# A nanobody against type-4 uracil-DNA glycosylase

The starting design is a 123-residue nanobody that rests its three CDR loops and part of its framework against a largely helical patch of a type-4 uracil-DNA glycosylase from Actinomycetes.

Target sequence: MVAAPRPPRFDAMTDDAALEVARVAAAAPDWPMLAAVNRPCVACPELAATRQHVVVGDVPAGGRPRFALVGEAPGATEDDTGRPFVGRSGALLDQLLGEAGLSRAEAAVLNIVKCRPPGNRTPRTPEVARCSGWLRRQLELLDPPVVVALGLSSAKWFLGPRTVLAQVRARPHAVGGRAVWATYHPSAAIRFGPNGAPRAGLLADLRAVAGTLA

Starting nanobody: QVQLQESGGGLVQAGGSLRLSCTASGRSISDFTVGWFRQAPGKDREFVAAISEGGDYTDNAGSVKGRFTISRDNAKNTVYLQMNSLKPEDTAVYYCAALAVSKRSGLPGELYWGQGTQVTVSS

The two are predicted to dock like this:
């Protein structure tokens, strides 16, 4: 059997779409302008062709958010509504936040990728890289002191591509002047059931985050 | 390059209305997401309203919600700010700013500012 040649590595430093997003995002002076200029983004052709909405994120009314929740990508319900975390995963997240003494109303609610991948597949490396300029600028403008990365894709975005969730969860990591916590995505909590380790771990991690915000 | 010129400012009584215009030259306003900002004496410039390139998305600052409406007329190369129920705290220099959507315009992602128009609301 003859092995196929290895495809060229993606390099965000030379990708025209990633560089262009980064430049446009950096020029936006505030959240409302950033959100408005993000909405027509077509940097990822496959995602642009299949999504209904660019789901830019939700922010609390006025002021600096107490923390940010950063997931992976919109699902079907999020794509239909244009709002992050409004499906089954979002409902469970809200329940567990409440059990930890936190509220979505205190948080910025974001994803690393703003467009629903077809079939809810994991975002590809070029898609994450191209969308990263939006998230970096969102974090600069919102300046949350604490970030909760929900799931492995989000954890890797903050902590690096070699991140293993079991090794990094349950404690804060200093990244760019913020405390970053990594934990399970609520979709994993649903898949493994109410007695599964992901749900218990997500709740425990949210409680630990709440303890640092008190 | 794009140049932006605001117009429609002036003196108005509290409770009155004005419509500001932001007219582009050099490029089509249709290439841009546009925002209105204002700066009162001794204060930082603050966001007022934004409209996306396609017009499908708008946002307003909480302080003007329900009173101000942003709109665009690409055929006239103009973005408008309709200001109703004006209050003395709305007194400021109003600026429009334009930011290109990167893939559609070929622009480098710069924010372009107009020169401003004065709005004064008397009691």
């Amino acid at each position: 059997m003859v092995a196929a040649p290895r495809p060229p590595r993606f390099d965000a430093m030379t990708d025209d779409a990633a560089l262009e997003v980064a430049r446009v995002a950096a020029a936006a002076p505030d959240w409302p302008m950033l959100a408005a200029v993000n909405r027509p983004c077509v940097a990822c052709p496959e995602l642009a062709a299949t999504r209904q909405h660019v789901v830019v994120g939700d922010v609390p009314a006025g002021g600096r958010p107490r923390f940010a929740l950063v997931g992976e990508a919109p699902g079907a319900t999020e794509d239909d509504t244009g709002r992050p975390f409004v499906g089954r995963s979002g409902a469970l997240l809200d329940q567990l936040l409440g059990e930890a003494g936190l509220s979505r109303a205190e948080a910025a609610v974001l994803n690393i990728v703003k467009c629903r991948p077809p079939g809810n597949r994991t975002p590809r490396t070029p898609e994450v890289a191209r969308c990263s300029g939006w998230l970096r600028r969102q974090l600069e403008l919102l300046d949350p002191p604490v970030v909760v990365a929900l799931g492995l894709s989000s954890a890797k975005w903050f902590l690096g591509p070699r991140t293993v969730l079991a090794q990094v969860r349950a404690r804060p990591h200093a990244v760019g002047g913020r405390a970053v916590w990594a934990t399970y995505h609520p979709s994993a909590a649903i898949r493994f059931g109410p007695n599964g380790a992901p749900r218990a771990g997500l709740l425990a991690d949210l409680r630990a985050v709440a303890g640092t915000l008190a | 390059q794009v140049q932006l010129q605001e117009s429609g400012g002036g003196l108005v009584q509290a409770g009155g209305s004005l419509r500001l215009s932001c007219t582009a030259s050099g490029r089509s306003i249709s290439d841009f997401t546009v925002g209105w900002f204002r700066q009162a004496p001794g204060k930082d410039r603050e966001f007022v309203a934004a409209i996306s390139e396609g017009g499908d998305y708008t946002d307003n600052a909480g302080s003007v919600k329900g009173r101000f409406t942003i709109s665009r007329d690409n055929a006239k190369n103009t973005v408008y700010l309709q200001m109703n129920s004006l209050k003395p705290e709305d007194t400021a220099v109003y600026y429009c700013a334009a930011l290109a959507v990167s893939k559609r315009s070929g622009l480098p992602g710069e924010l372009y500012w107009g020169q401003g128009t004065q709005v004064t609301v008397s009691s």

Every structure here, and every verdict on whether binding rises, falls or holds, is computed rather than measured. Numbering runs sequentially along each chain, without an antibody scheme.

In CDR3, Leu99 lies against the target's hydrophobic Val24, Ala27, Ala28 and Val37, while Ser102 meets target Glu20 and Leu111 meets target Pro29. Thr33 of CDR1 rests on target Met33, Ala36 and Val37, and Tyr57 of CDR2 on target Ala36 and Arg39. The framework's Phe37 and Phe47 cover the target's stretch from Pro29 to Met33.

Each mutant is made from the best design so far, called the reference, and compared with it.

## CDR3 and CDR1 against the helices

How would you rate P108A for affinity: positive, negative or null?

Result: Positive, the prediction says, and the mutant becomes the reference. In CDR3, Pro108 only grazes target Arg23, whereas Ala108 settles against target Glu20. Removing the proline ring may let the loop sit more comfortably, although framework Phe37 loses its contact with target Pro29.

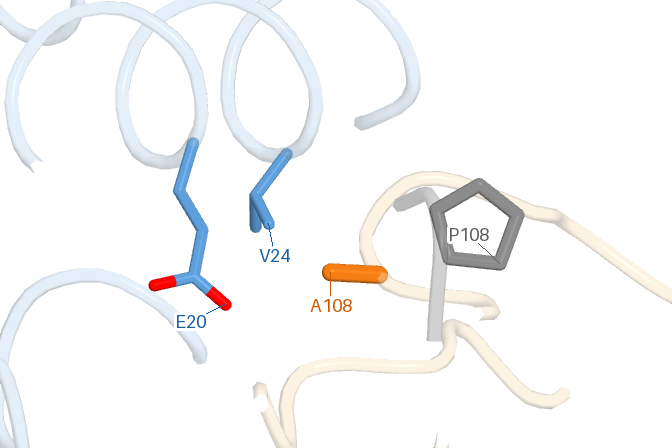
P108A, with the old side chain in gray, the new one in orange, and target Glu20 and Val24 in blue. Each close-up shows one of several predicted models, with close polar atoms joined by dashes; the text goes by what most predictions agree on, which may be fewer bonds.

Does the T33V mutant bind less well than the reference?

Result: Yes, it is predicted to bind far less well. Val33 keeps the threonine's contacts with target Ala36 and Val37 and adds target Met33, so the contacts do not explain the loss. Valine puts a methyl where threonine has a hydroxyl, which suggests that the hydroxyl matters to CDR1.

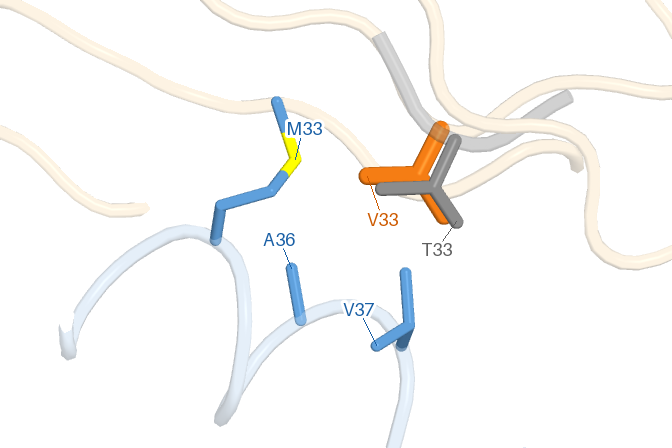
T33V beside target Met33, Ala36 and Val37.

Does L111P leave binding unchanged?

Result: No, predicted binding falls sharply. Leu111 of CDR3 leans on target Pro29, and with proline in its place the nanobody cannot be reliably positioned. Proline shortens the side chain's reach and constrains the backbone, and either could disturb the base of the loop.

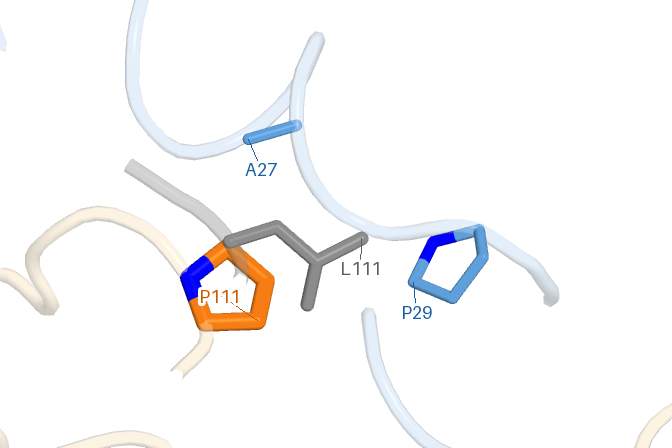
L111P with target Ala27 and Pro29.

Is T33V together with G54F an improvement on the reference?

Result: No, it is a predicted step backward. Val33 again meets target Met33, Ala36 and Val37, and framework Phe37 regains target Pro29. Neither glycine nor phenylalanine at CDR2 position 54 keeps in touch with the target. The loss is milder than with T33V alone, so Phe54 may compensate indirectly.

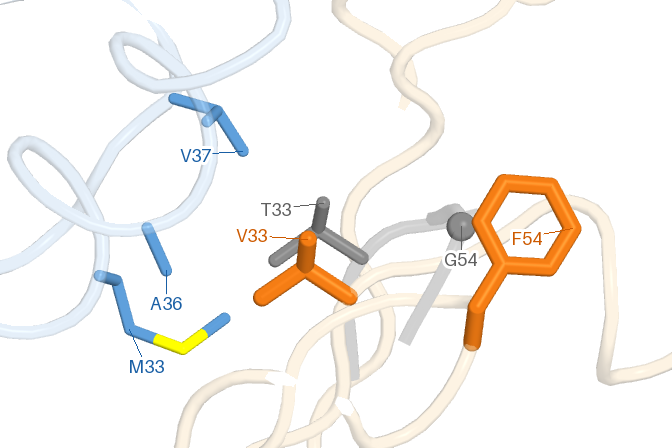
T33V and G54F, with target Met33, Ala36 and Val37.

## CDR3 around target Glu20 and Val24

Is the A108D mutant worth pursuing for binding?

Result: No, it is expected to bind far worse. Like the alanine, Asp108 sits against target Glu20, but it brings one negative charge close to another. Repulsion is the likely cost, and new contacts from binder Phe37 to target Pro29 and from binder Leu99 to target Val24 do not make up for it.

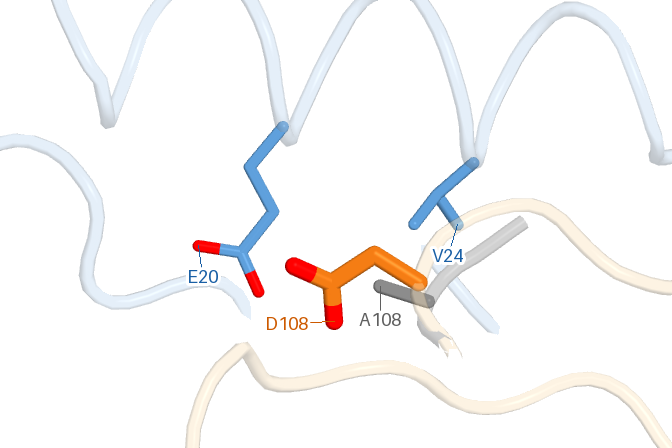
A108D near target Glu20 and Val24.

Would you call K103H positive, negative or null for affinity?

Result: Null, most likely, with computed binding about the same, so Lys103 stays. The lysine lies against target Glu20 and makes a backbone hydrogen bond to it, while histidine only brushes that residue. Those lysine contacts apparently contribute little overall.

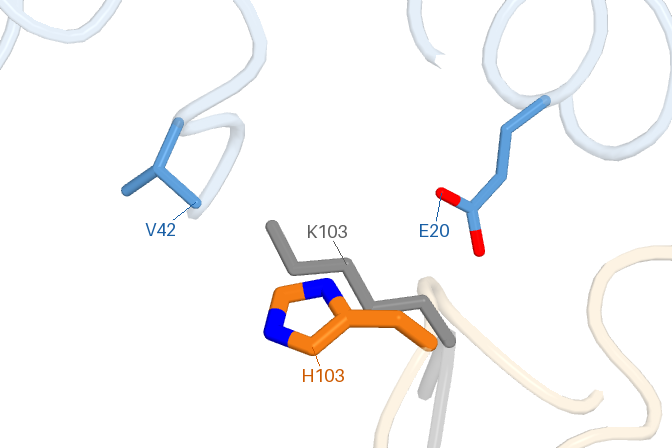
K103H with target Glu20 and Val42.

Does the V101S mutant bind more weakly than the reference?

Result: No, it is predicted to bind better, and V101S joins P108A in the reference. Val101 presses on target Val37, whereas Ser101 makes only light contact with target Val24, Val37 and Pro40. The contacts alone do not explain the gain; perhaps a smaller, polar side chain suits the loop's shape.

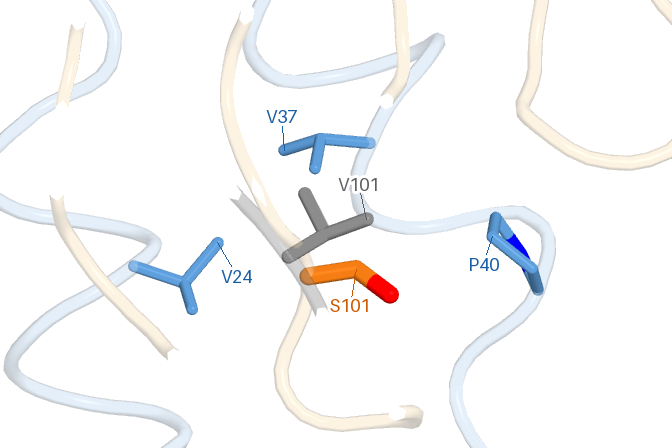
V101S among target Val24, Val37 and Pro40.

Does S105G leave binding where it is?

Result: Yes, modelled binding is essentially unchanged, and the reference keeps Ser105. The serine just reaches target Glu20, and glycine makes no lasting contact, so there seems to be little to lose in this setting.

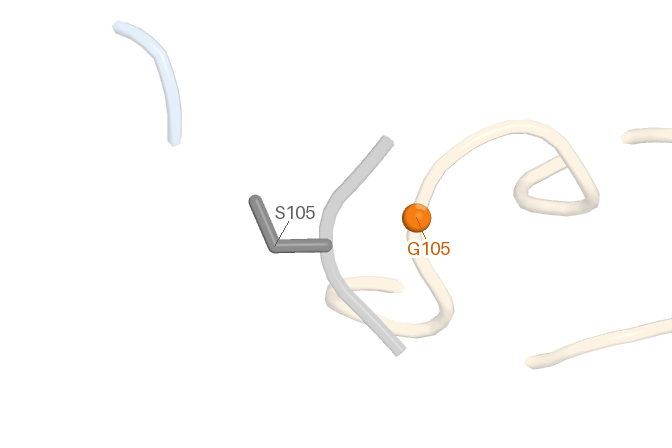
S105G, with the old binder laid onto the new pose and no target residue close enough to draw.

Would you expect G109I to improve on the reference?

Result: No, the prediction is a large step backward. Gly109 skims target Arg23, Val24 and Ala27, and the isoleucine mutant has no dependable placement. CDR3 probably passes too close to the helix here to fit a branched side chain, or needs glycine's backbone freedom.

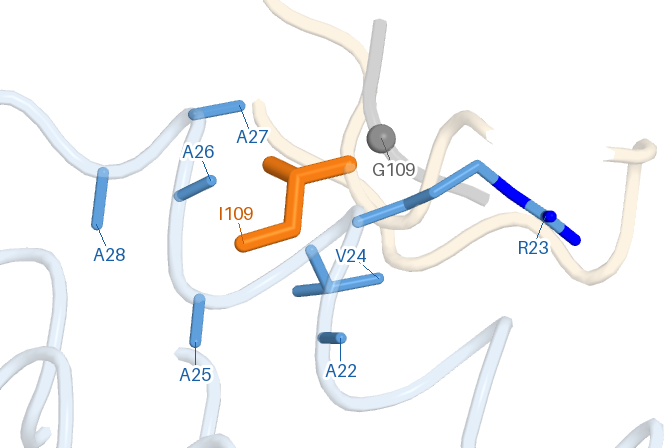
G109I laid onto the reference pose, along target Ala22 to Ala28.

## The hydrophobic face around target Val37

Is L99E worth taking further?

Result: No, its computed binding is far worse. Leu99 nestles among target Val24, Ala27, Ala28 and Val37, and with glutamate no convincing complex emerges. A carboxylate on this nonpolar surface would presumably give up its water without finding a polar partner.

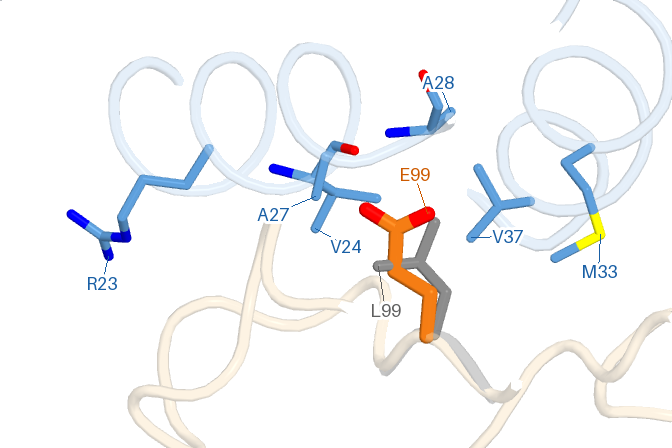
L99E laid onto the reference pose, with target Val24, Ala27, Ala28 and Val37.

Is T33V paired with A50E positive, negative or null for affinity?

Result: Strongly negative, by prediction. In the reference, Thr33 rests on target Ala36 and Val37, and Ala50 of CDR2 lightly touches target Met33 and Ala36. The mutant's position on the target is uncertain. Glu50 may crowd a charge against nonpolar residues, but T33V alone is damaging in an earlier reference, so the blame cannot be divided.

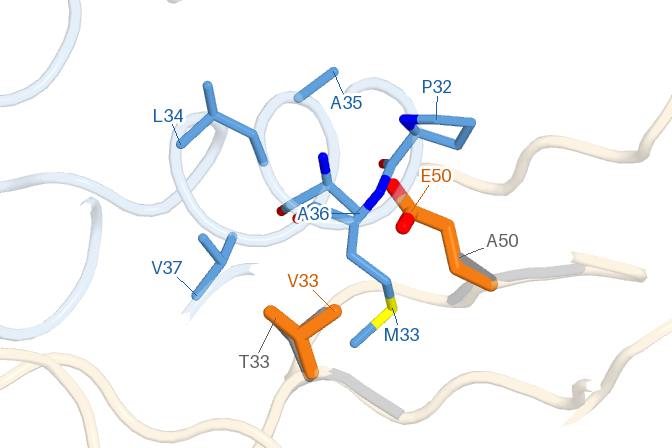
T33V and A50E laid onto the reference pose, facing target Pro32 to Val37.

## CDR3 and CDR2 near target Arg39 to Val42

Does the mutant with A100G and K103N bind less well than the reference?

Result: No, it is predicted to bind better, and both mutations are carried forward. Lys103, which in this reference only grazes target Pro40, gives way to an asparagine that hydrogen-bonds to the backbone of target Pro40 and Val42 and lies against Cys41 and Val42. Ala100 brushes target Val24, and Gly100 brushes Val37 as well. Binder Ser102 also gains contact with target Val24.

A short amide is well suited to exposed loop backbone, and glycine may help CDR3 present it, but neither mutation is tested alone.

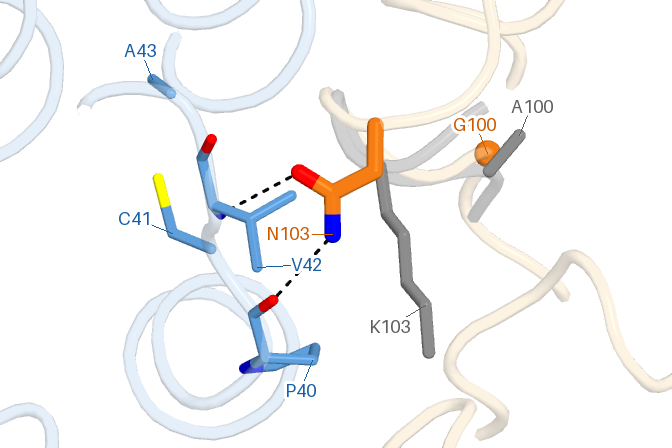
K103N and A100G, with target Pro40, Cys41, Val42 and Ala43.

Do S102Y and N103W together leave binding unchanged?

Result: No, modelled binding drops a long way. Ser102 fits against target Val21 and Val24, while Tyr102 finds no stable contact. Trp103 reaches target Glu20, Cys41, Val42 and Trp134 but lacks the asparagine's hydrogen bonds. Binder Leu99 also loses target Val24, and binder Ser105 loses the hydrogen bond it now makes to target Glu20. The two aromatic side chains together may push CDR3 out of place.

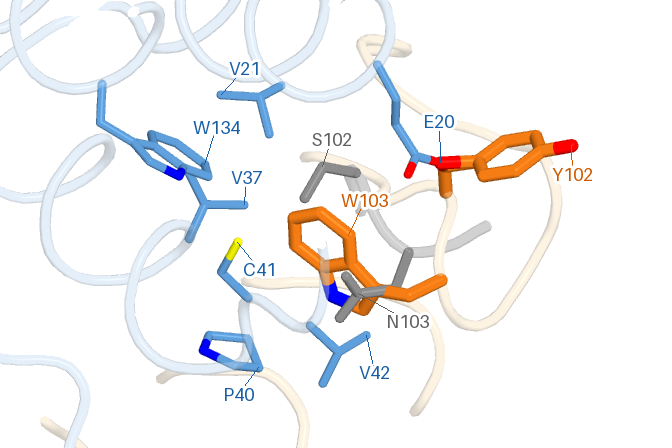
S102Y and N103W, with target Glu20, Val21, Cys41, Val42 and Trp134.

Is T33I with Y57S an improvement on the reference?

Result: No, it is a major predicted setback. Binder Thr33 and Tyr57 together cover target Ala36, Val37 and Arg39, and the mutant cannot be placed with any certainty. Serine removes a broad aromatic surface, and isoleucine, like valine, lacks threonine's hydroxyl. Either or both could be responsible.

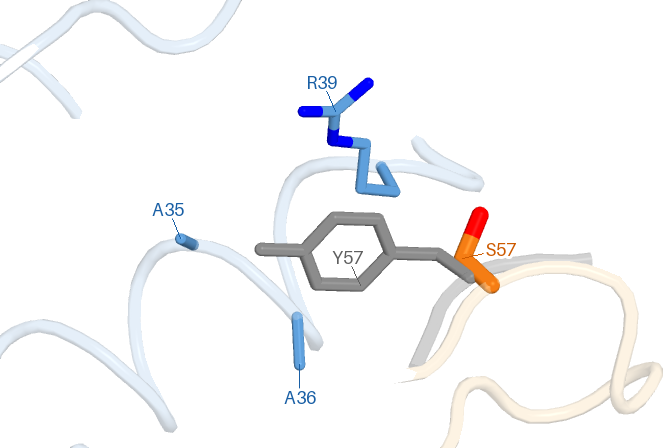
Y57S laid onto the reference pose, beside target Ala35, Ala36 and Arg39.

Is the N103P mutant worth pursuing?

Result: No, it is expected to bind worse. Pro103 gives up the asparagine's hydrogen bonds and packing along target Pro40 to Val42, and merely grazes target Glu20. Binder Glu53, Leu99 and Ser102 lose contact with target Pro40, Val24 and Val21, respectively. This supports a role for Asn103 itself, though proline may also distort the loop.

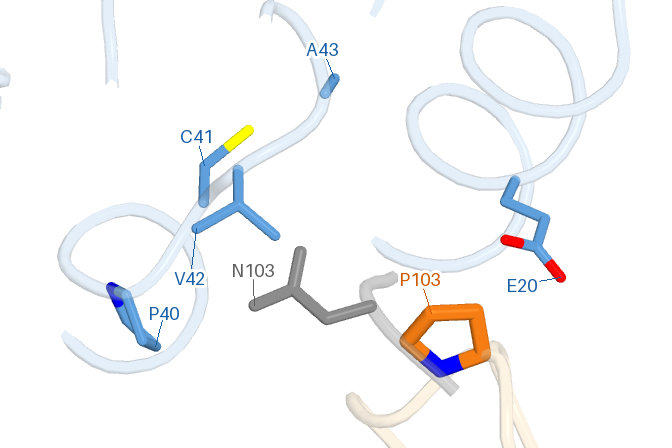
N103P with target Glu20 and Pro40 to Ala43.

## The interface as a whole

The best design carries A100G, V101S, K103N and P108A, all in CDR3. It is predicted to bind far better than the starting nanobody, and its interface is modelled with confidence.

Its sequence: QVQLQESGGGLVQAGGSLRLSCTASGRSISDFTVGWFRQAPGKDREFVAAISEGGDYTDNAGSVKGRFTISRDNAKNTVYLQMNSLKPEDTAVYYCAALGSSNRSGLAGELYWGQGTQVTVSS

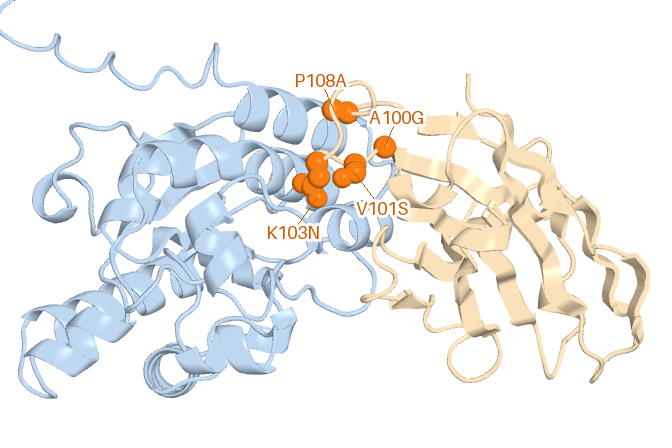
The final complex, with the target in pale blue, the binder in pale orange and the side chains that differ from the start as orange spheres.

What does this target want from a binder? The predictions favor a hydrophobic center, with Leu99 on target Val24, Ala27, Ala28 and Val37. Beside it, they favor keeping binder Thr33 and Tyr57 over target Ala36, and leucine over proline at 111. Framework Phe37 and Phe47 cover target Asp30, Pro32 and Met33, though neither is tested by mutation.

Along CDR3, the favored design uses small residues at 100 to 102, 108 and 109. Its polar side chains have specific partners: Asn103 bonds to the backbone of target Pro40 and Val42, and Ser105 to target Glu20.

The predictions disfavor a negative charge on the hydrophobic face or beside target Glu20, bulk at binder position 109, paired aromatics at 102 and 103, and proline at 103. Even valine in place of Thr33 is disfavored, although it touches more of the target.